Q: How can a small protein grip a helical surface where exposed hydrophobic side chains lie among charged, mostly acidic ones? The target is phosphoribosyl-ATP pyrophosphatase, and the design is a 92-residue minibinder.

Target sequence: MNDDAPDPADADPAPAPADAEQTPDSEILDDLFAVIESRKAELPADSYTASLFTHEKGDNAVLEKLGEETTELVLAAKDDDTEEIAHEAADIVYHMLVLLSMKGMDLEDLRRELQERY

Starting binder: SNYTAEELDRIIERLDRMLSGEDWALIGLIILRALKTSRSPEEFRRNAQVEVSEVAREFGVDERYLRRKHNIFEEMRRMRKLRRAVAPDRWV

Predicted starting complex, target first:
């Protein structure tokens, strides 16, 4: 009996074997969402994430960040600044995940939508 | 620049407080209209300057006011780029 076998349903699929390599960050979005949920539940001091969940403006704080970061991404793209593009894209993804958490949603909601439409 | 991370954080915070949500909405519109009317990065930058005047006229906003807010926005953007070069931001 192999009690330590990973549940195949819980594992990320490997990259396509022909031209791809297994990436070390395949779970980064799930890990980030789990940390966001932890900060929502625990509200530790000095956490930026926790501060979004306790913000006096409610979810407007996250919505404002999304508008601002999108503006910054457009400008980074016009500057052809690939490092800033990555930085702003990451900030957008992060704040999108916070918004999902605020709305009682999760990454499965996002994955399902992407699956239906690609 | 010789600014520390803490000095840049204070400058950025001060500049951010000078921009209202309405200022941000108009700046976003300036950018979007410049995108729609331009075909190159250089044309985009020129058209953004034109769109400050056009958005001010269309929305009945004082042009000197809107141009000042757009300049504050551009300075804040420059300061944020410097700040990022000093040390990465952390979320969690």
């Amino acid at each position: 009996m192999n009690d330590d076998a990973p549940d195949p349903a819980d594992a990320d699929p490997a990259p396509a074997p022909a031209d791809a390599e297994q990436t070390p960050d395949s779970e980064i979005l799930d890990d980030l969402f789990a940390v966001i949920e932890s900060r929502k539940a625990e509200l530790p001091a000095d956490s930026y994430t926790a501060s979004l969940f306790t913000h006096e403006k409610g979810d407007n704080a996250v919505l404002e960040k999304l508008g601002e970061e999108t503006t910054e991404l457009v400008l980074a793209a016009k500057d052809d600044d690939t490092e800033e593009i990555a930085h702003e894209a990451a900030d957008i993804v992060y704040h999108m995940l916070v918004l999902l958490s605020m709305k009682g949603m999760d990454l499965e909601d996002l994955r399902r939508e992407l699956q239906e439409r690609y | 620049s010789n600014y520390t991370a803490e000095e840049l954080d204070r400058i950025i915070e001060r500049l951010d407080r000078m921009l209202s949500g309405e200022d941000w909405a108009l700046i976003g519109l300036i950018i979007l209209r410049a995108l729609k009317t331009s075909r190159s990065p250089e044309e985009f930058r020129r058209n953004a300057q034109v769109e400050v005047s056009e958005v001010a006229r269309e929305f009945g906003v004082d042009e000197r006011y809107l141009r000042r807010k757009h300049n504050i926005f551009e300075e804040m953007r420059r300061m944020r780029k410097l700040r990022r070069a000093v040390a990465p931001d952390r979320w969690v």

A: It has to cover nonpolar surface without burying charges unpaired. Every structure and binding effect described here comes from computation, not experiment.

Q: What does the candidate with W24L and R77Y do?

A: The binder's Trp24, in helix 2, rests on target Glu68 and Thr71. Its Arg77, in helix 4, touches Leu75 and forms salt bridges with Glu72 and Asp79. Predicted affinity is essentially unchanged, so the starting design stays. Leu24 has no steady contact, while Tyr77 meets Glu72, Leu75 and Glu84 and hydrogen-bonds to the Ala76 backbone. Gains and losses may cancel.

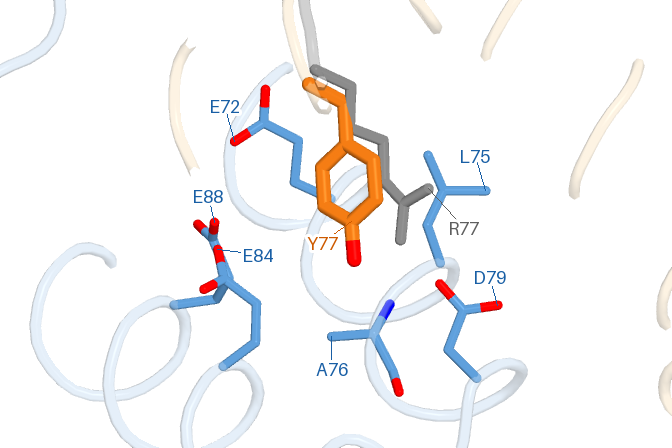
R77Y, with the old side chain gray, the new one orange, and target residues including Glu72, Leu75 and Ala76 blue. Throughout, dashed lines are the polar contacts of just the one model drawn; the text counts only contacts that most of the models share.

Q: And R77K?

A: Lysine replaces the arginine that bridges to target Glu72 and Asp79. The candidate underperforms in silico. No reliable pose emerges to explain this, though positive charge alone seems insufficient here.

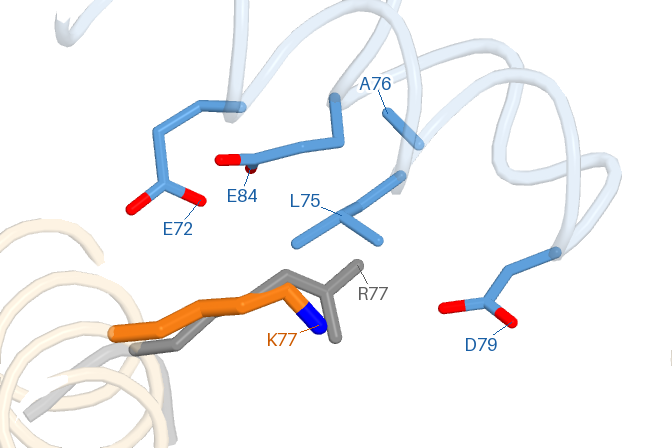
R77K beside target Glu72, Leu75 and Asp79.

Q: What about W91I?

A: Trp91, in the binder's terminal loop, nestles against target Leu32, Tyr48, Ala90, Asp91 and Tyr94. It hydrogen-bonds to Asp91 and, through its backbone, to Thr49. Predicted affinity falls with isoleucine. The binder's placement is uncertain, but a small branched side chain probably cannot replace the broad indole ring.

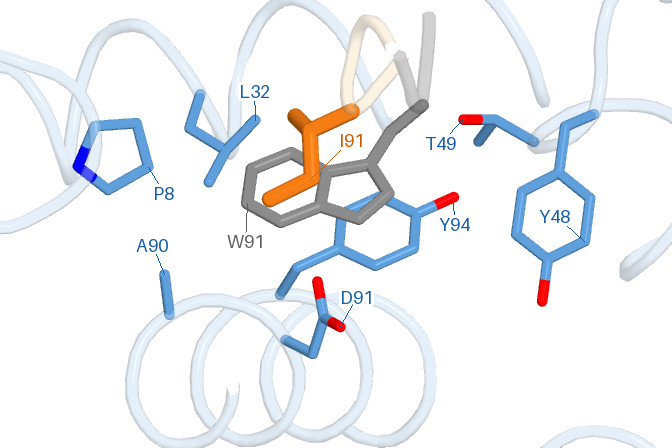
W91I among target Leu32, Tyr48, Asp91 and Tyr94.

Q: How does W91M fare?

A: This puts a flexible chain in the same tryptophan's place, and it comes out behind in the prediction. Again the pose is unresolved. Both replacements lack the ring and its hydrogen-bond donor, suggesting that hydrophobicity is not enough.

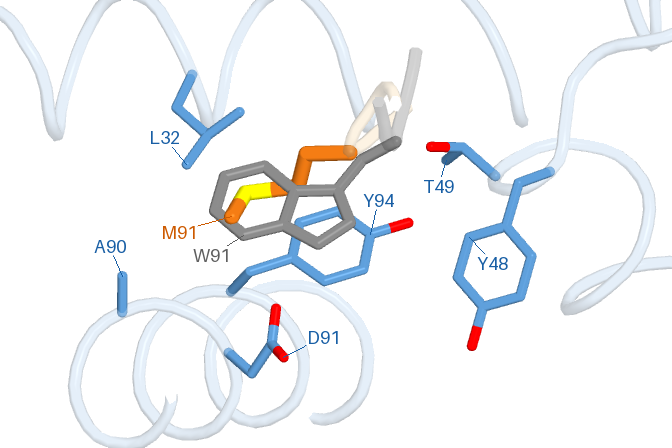
W91M with target Tyr48, Asp91 and Tyr94.

Q: What happens with W24R and P41Y?

A: Binder Trp24 covers Glu68 and Thr71, while Pro41, in helix 3, grazes target Lys78. The candidate is predicted to bind worse. Without a dependable pose or separate variants, neither substitution can be blamed.

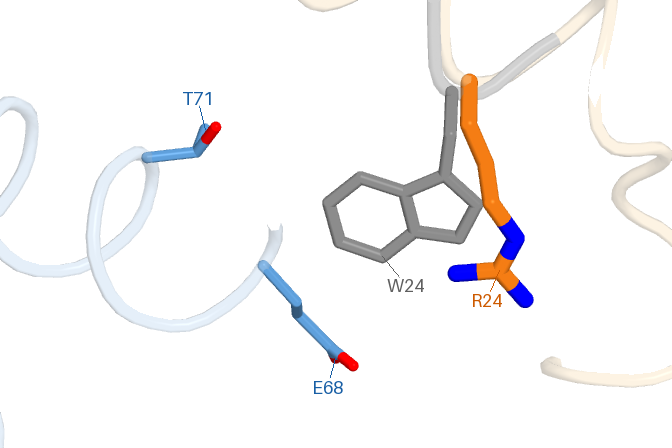
W24R near target Glu68 and Thr71.

Q: And R84S with V92W?

A: The binder's Arg84, in helix 4, leans on target His87, and its last residue, Val92, on Val35. This pair underperforms in silico. Lost packing or added bulk could be responsible, but the pose is too uncertain to tell.

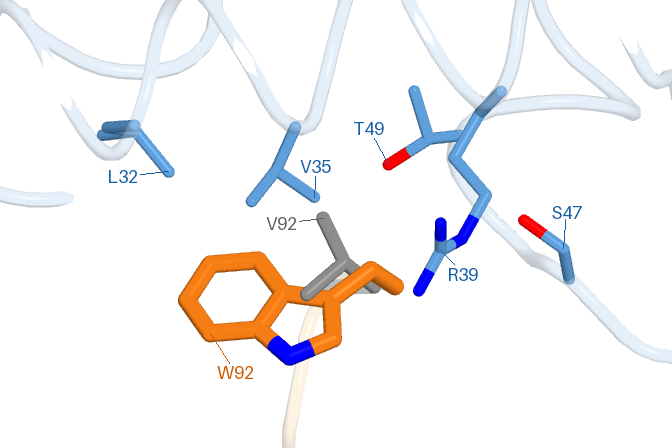
V92W near target Val35 and Arg39.

Q: What do W24K and I31V do?

A: Both lie in binder helix 2, where Trp24 contacts Glu68 and Thr71 and Ile31 contacts Leu75. Predicted affinity rises, making this the best design so far. Lys24 forms a salt bridge with Glu68, and Val31 fits against Thr71, Val74 and Leu75. Elsewhere, the binder's Val92 backbone gains a hydrogen bond to Arg39. Charge pairing and a snugger fit may both contribute.

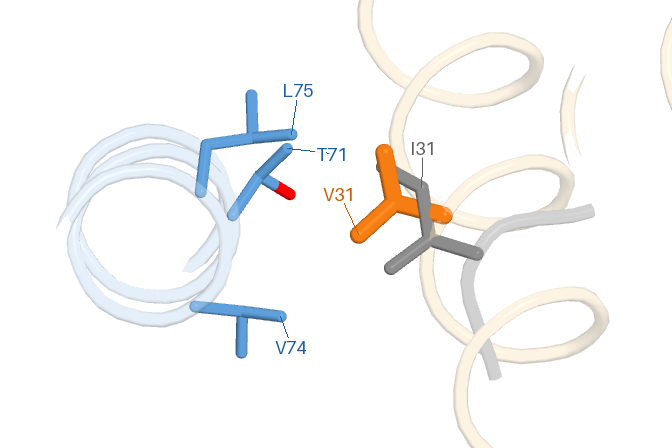
I31V against target Thr71, Val74 and Leu75.

Q: What does R80K do on that background?

A: Arg80, in binder helix 4, pairs with target Glu72 but sits near the positive Lys65. Lysine comes out ahead in the prediction and is carried forward. It keeps the salt bridge and, in this model, avoids Lys65, which may ease repulsion.

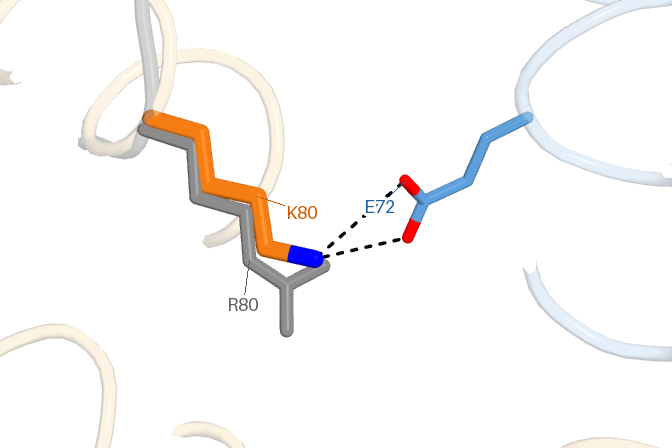
R80K beside target Glu72.

Q: How about L35A and E74M?

A: Leu35, in binder helix 2, lies against target Val74 and Lys78, while Glu74, in helix 4, only brushes Leu75. The candidate outperforms the best design so far in silico, and both substitutions stay. Ala35 still touches Lys78, Met74 packs against Leu75, and binder Ser38 gains a hydrogen bond to Lys78, although Lys80 is now near Lys65. Methionine plausibly suits a leucine neighbor better than a carboxylate does, but its effect is not isolated.

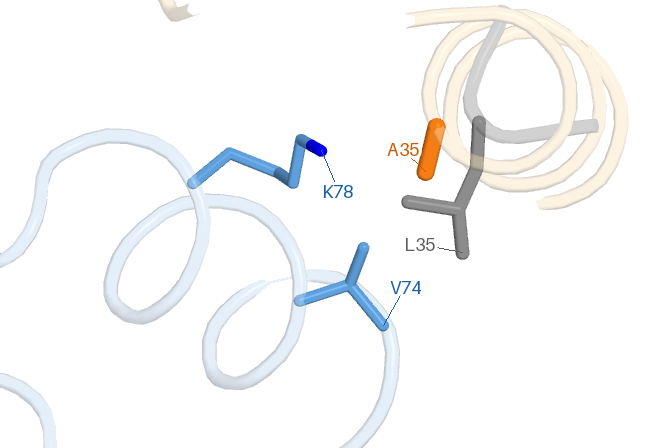
L35A with target Val74 and Lys78.

Q: What about G28Q with R77K?

A: Gly28, in binder helix 2, scarcely reaches Thr71. Arg77 now touches Leu75 and bridges to Asp79 and Glu84. Predicted affinity falls. Gln28 hydrogen-bonds to the target's Gly67 backbone, but Lys77 lacks the Asp79 bridge. That fits the earlier result for R77K alone, though glutamine may also crowd the interface.

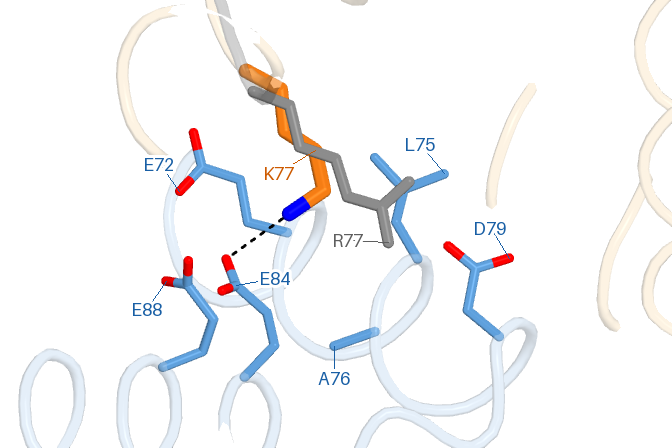
R77K with target Leu75, Asp79 and Glu84.

Q: And R77N with K80N?

A: Binder Arg77 pairs with Asp79 and Glu84, and Lys80 with Glu68 and Glu72. This candidate is predicted to bind far worse. Asn77 retains only the Leu75 contact, and Asn80 has no stable partner. Short, neutral amides presumably cannot stand in for long cations on this acidic surface.

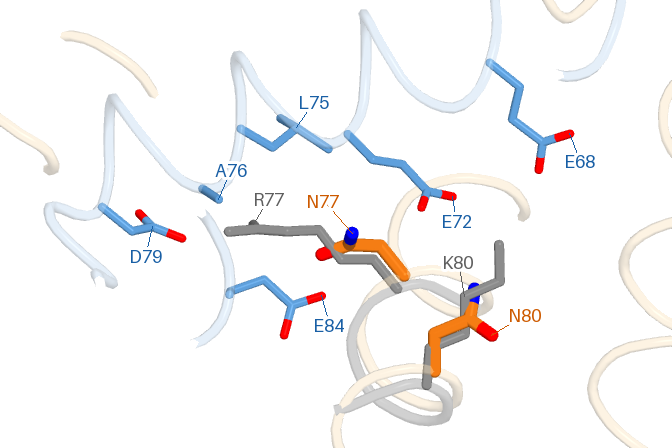
R77N and K80N facing target Glu68, Glu72, Asp79 and Glu84.

Q: What comes of L8A and D89P?

A: Leu8, in binder helix 1, makes no lasting target contact, and loop residue Asp89 skims target His87. The prediction is about level, so neither is kept. Pro89 settles against His87, with no evident net benefit.

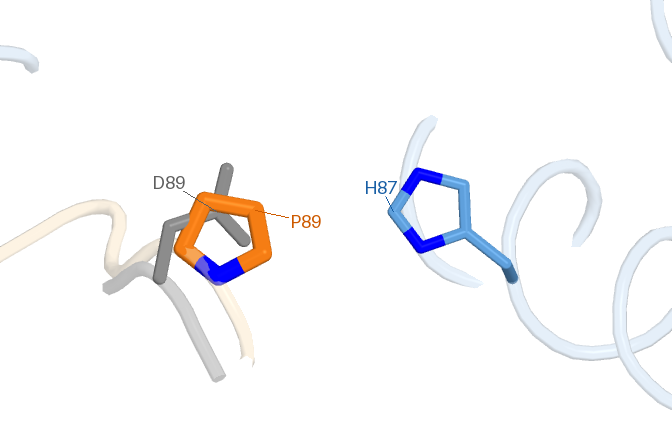
D89P next to target His87.

Q: How do R45K and K81E fare?

A: Arg45, in binder helix 3, lightly touches Asp79. Lys81, in helix 4, forms salt bridges with target Asp81 and Glu84. The pair comes out behind in the prediction. Lys45 has no steady contact, and Glu81 puts a negative charge beside Glu84, probably turning attraction into repulsion.

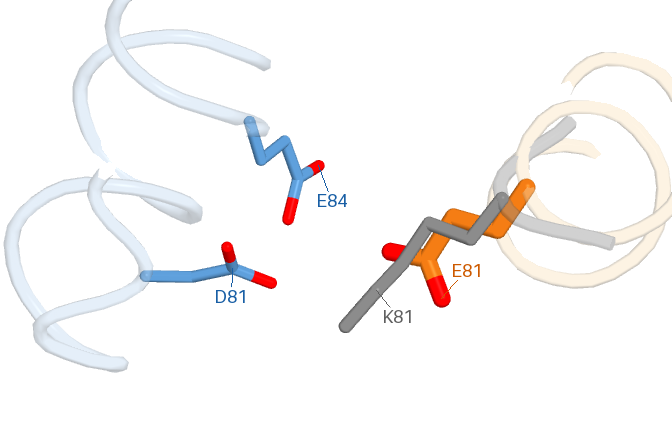
K81E near target Asp81 and Glu84.

Q: What about A35Y and K80R?

A: Binder Ala35 touches Lys78, and Lys80 bridges to Glu68 and Glu72. Predicted affinity falls sharply. Arg80 keeps the same partners and Tyr35 reaches Val74 and Lys78, but binder Ser38 loses its hydrogen bond and Phe73 leaves Leu75. The bulky ring may disturb neighboring packing, although arginine was already the less favored residue at position 80.

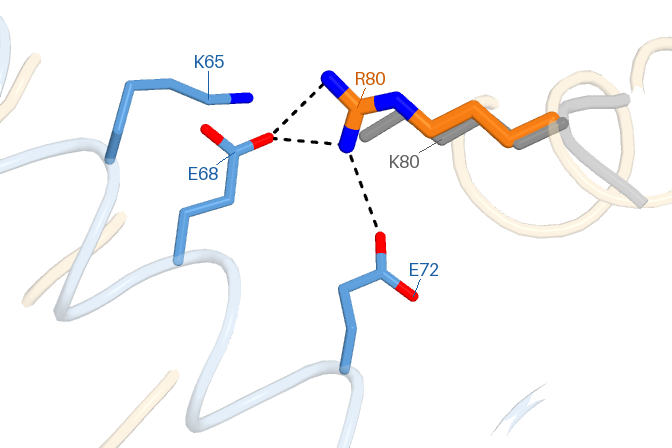
K80R among target Lys65, Glu68 and Glu72.

Q: And R45K alone?

A: The binder's Arg45 has only that marginal contact with Asp79. Predicted affinity holds roughly steady, and arginine stays. Lys45 finds no regular partner, so K81E is the likely cause of the earlier pair's decline.

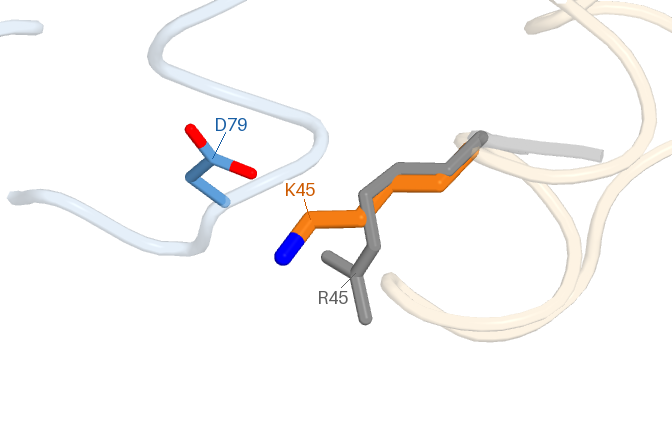
R45K near target Asp79.

Q: What does G28D do?

A: Binder Gly28 sits just within reach of Thr71. The candidate underperforms by a wide margin in silico. Asp28 hydrogen-bonds to Thr71, but binder Lys24 and Phe73 lose their packing against Glu68. Since the glutamine candidate also gained a hydrogen bond yet fell behind, space here is probably tight, and a negative charge may add to the cost.

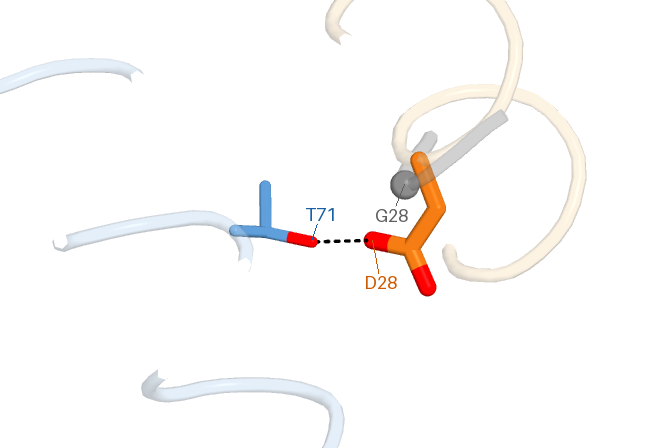
G28D beside target Thr71.

Q: Which design ranks highest overall?

A: The one carrying W24K, I31V, L35A, E74M and R80K. It is predicted to bind far better than the start, with a confidently modelled interface.

Its sequence: SNYTAEELDRIIERLDRMLSGEDKALIGLIVLRAAKTSRSPEEFRRNAQVEVSEVAREFGVDERYLRRKHNIFMEMRRMKKLRRAVAPDRWV

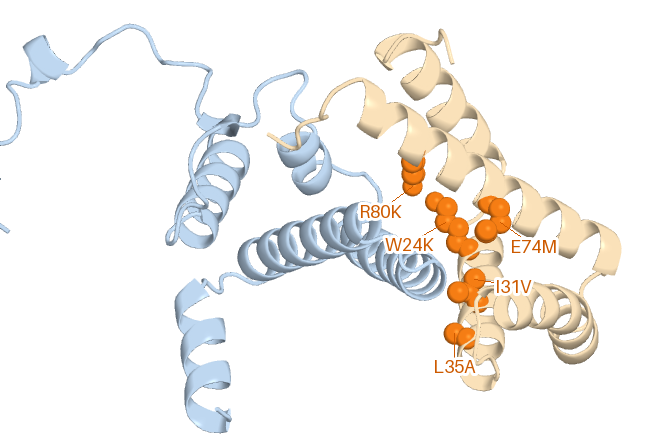
The final complex, with the target pale blue, the binder pale orange, and side chains that differ from the start as orange spheres.

Q: So what does this target want from a binder?

A: The predictions favor a nonpolar center edged with positive charge. Binder Val31, Phe44, Phe73 and Met74 gather around target Leu75. Lys24, Arg77, Lys80 and Lys81 pair with the surrounding carboxylates, with arginine preferred at 77 and lysine at 80. Trp91 anchors a second patch, at target Tyr48 and Tyr94, with a large aromatic side chain that can donate a hydrogen bond.

They also favor glycine at binder position 28 and, less certainly, a small residue at 35. They argue against acids at 28 or 81, short neutral side chains at both 77 and 80, and aliphatic replacements for Trp91.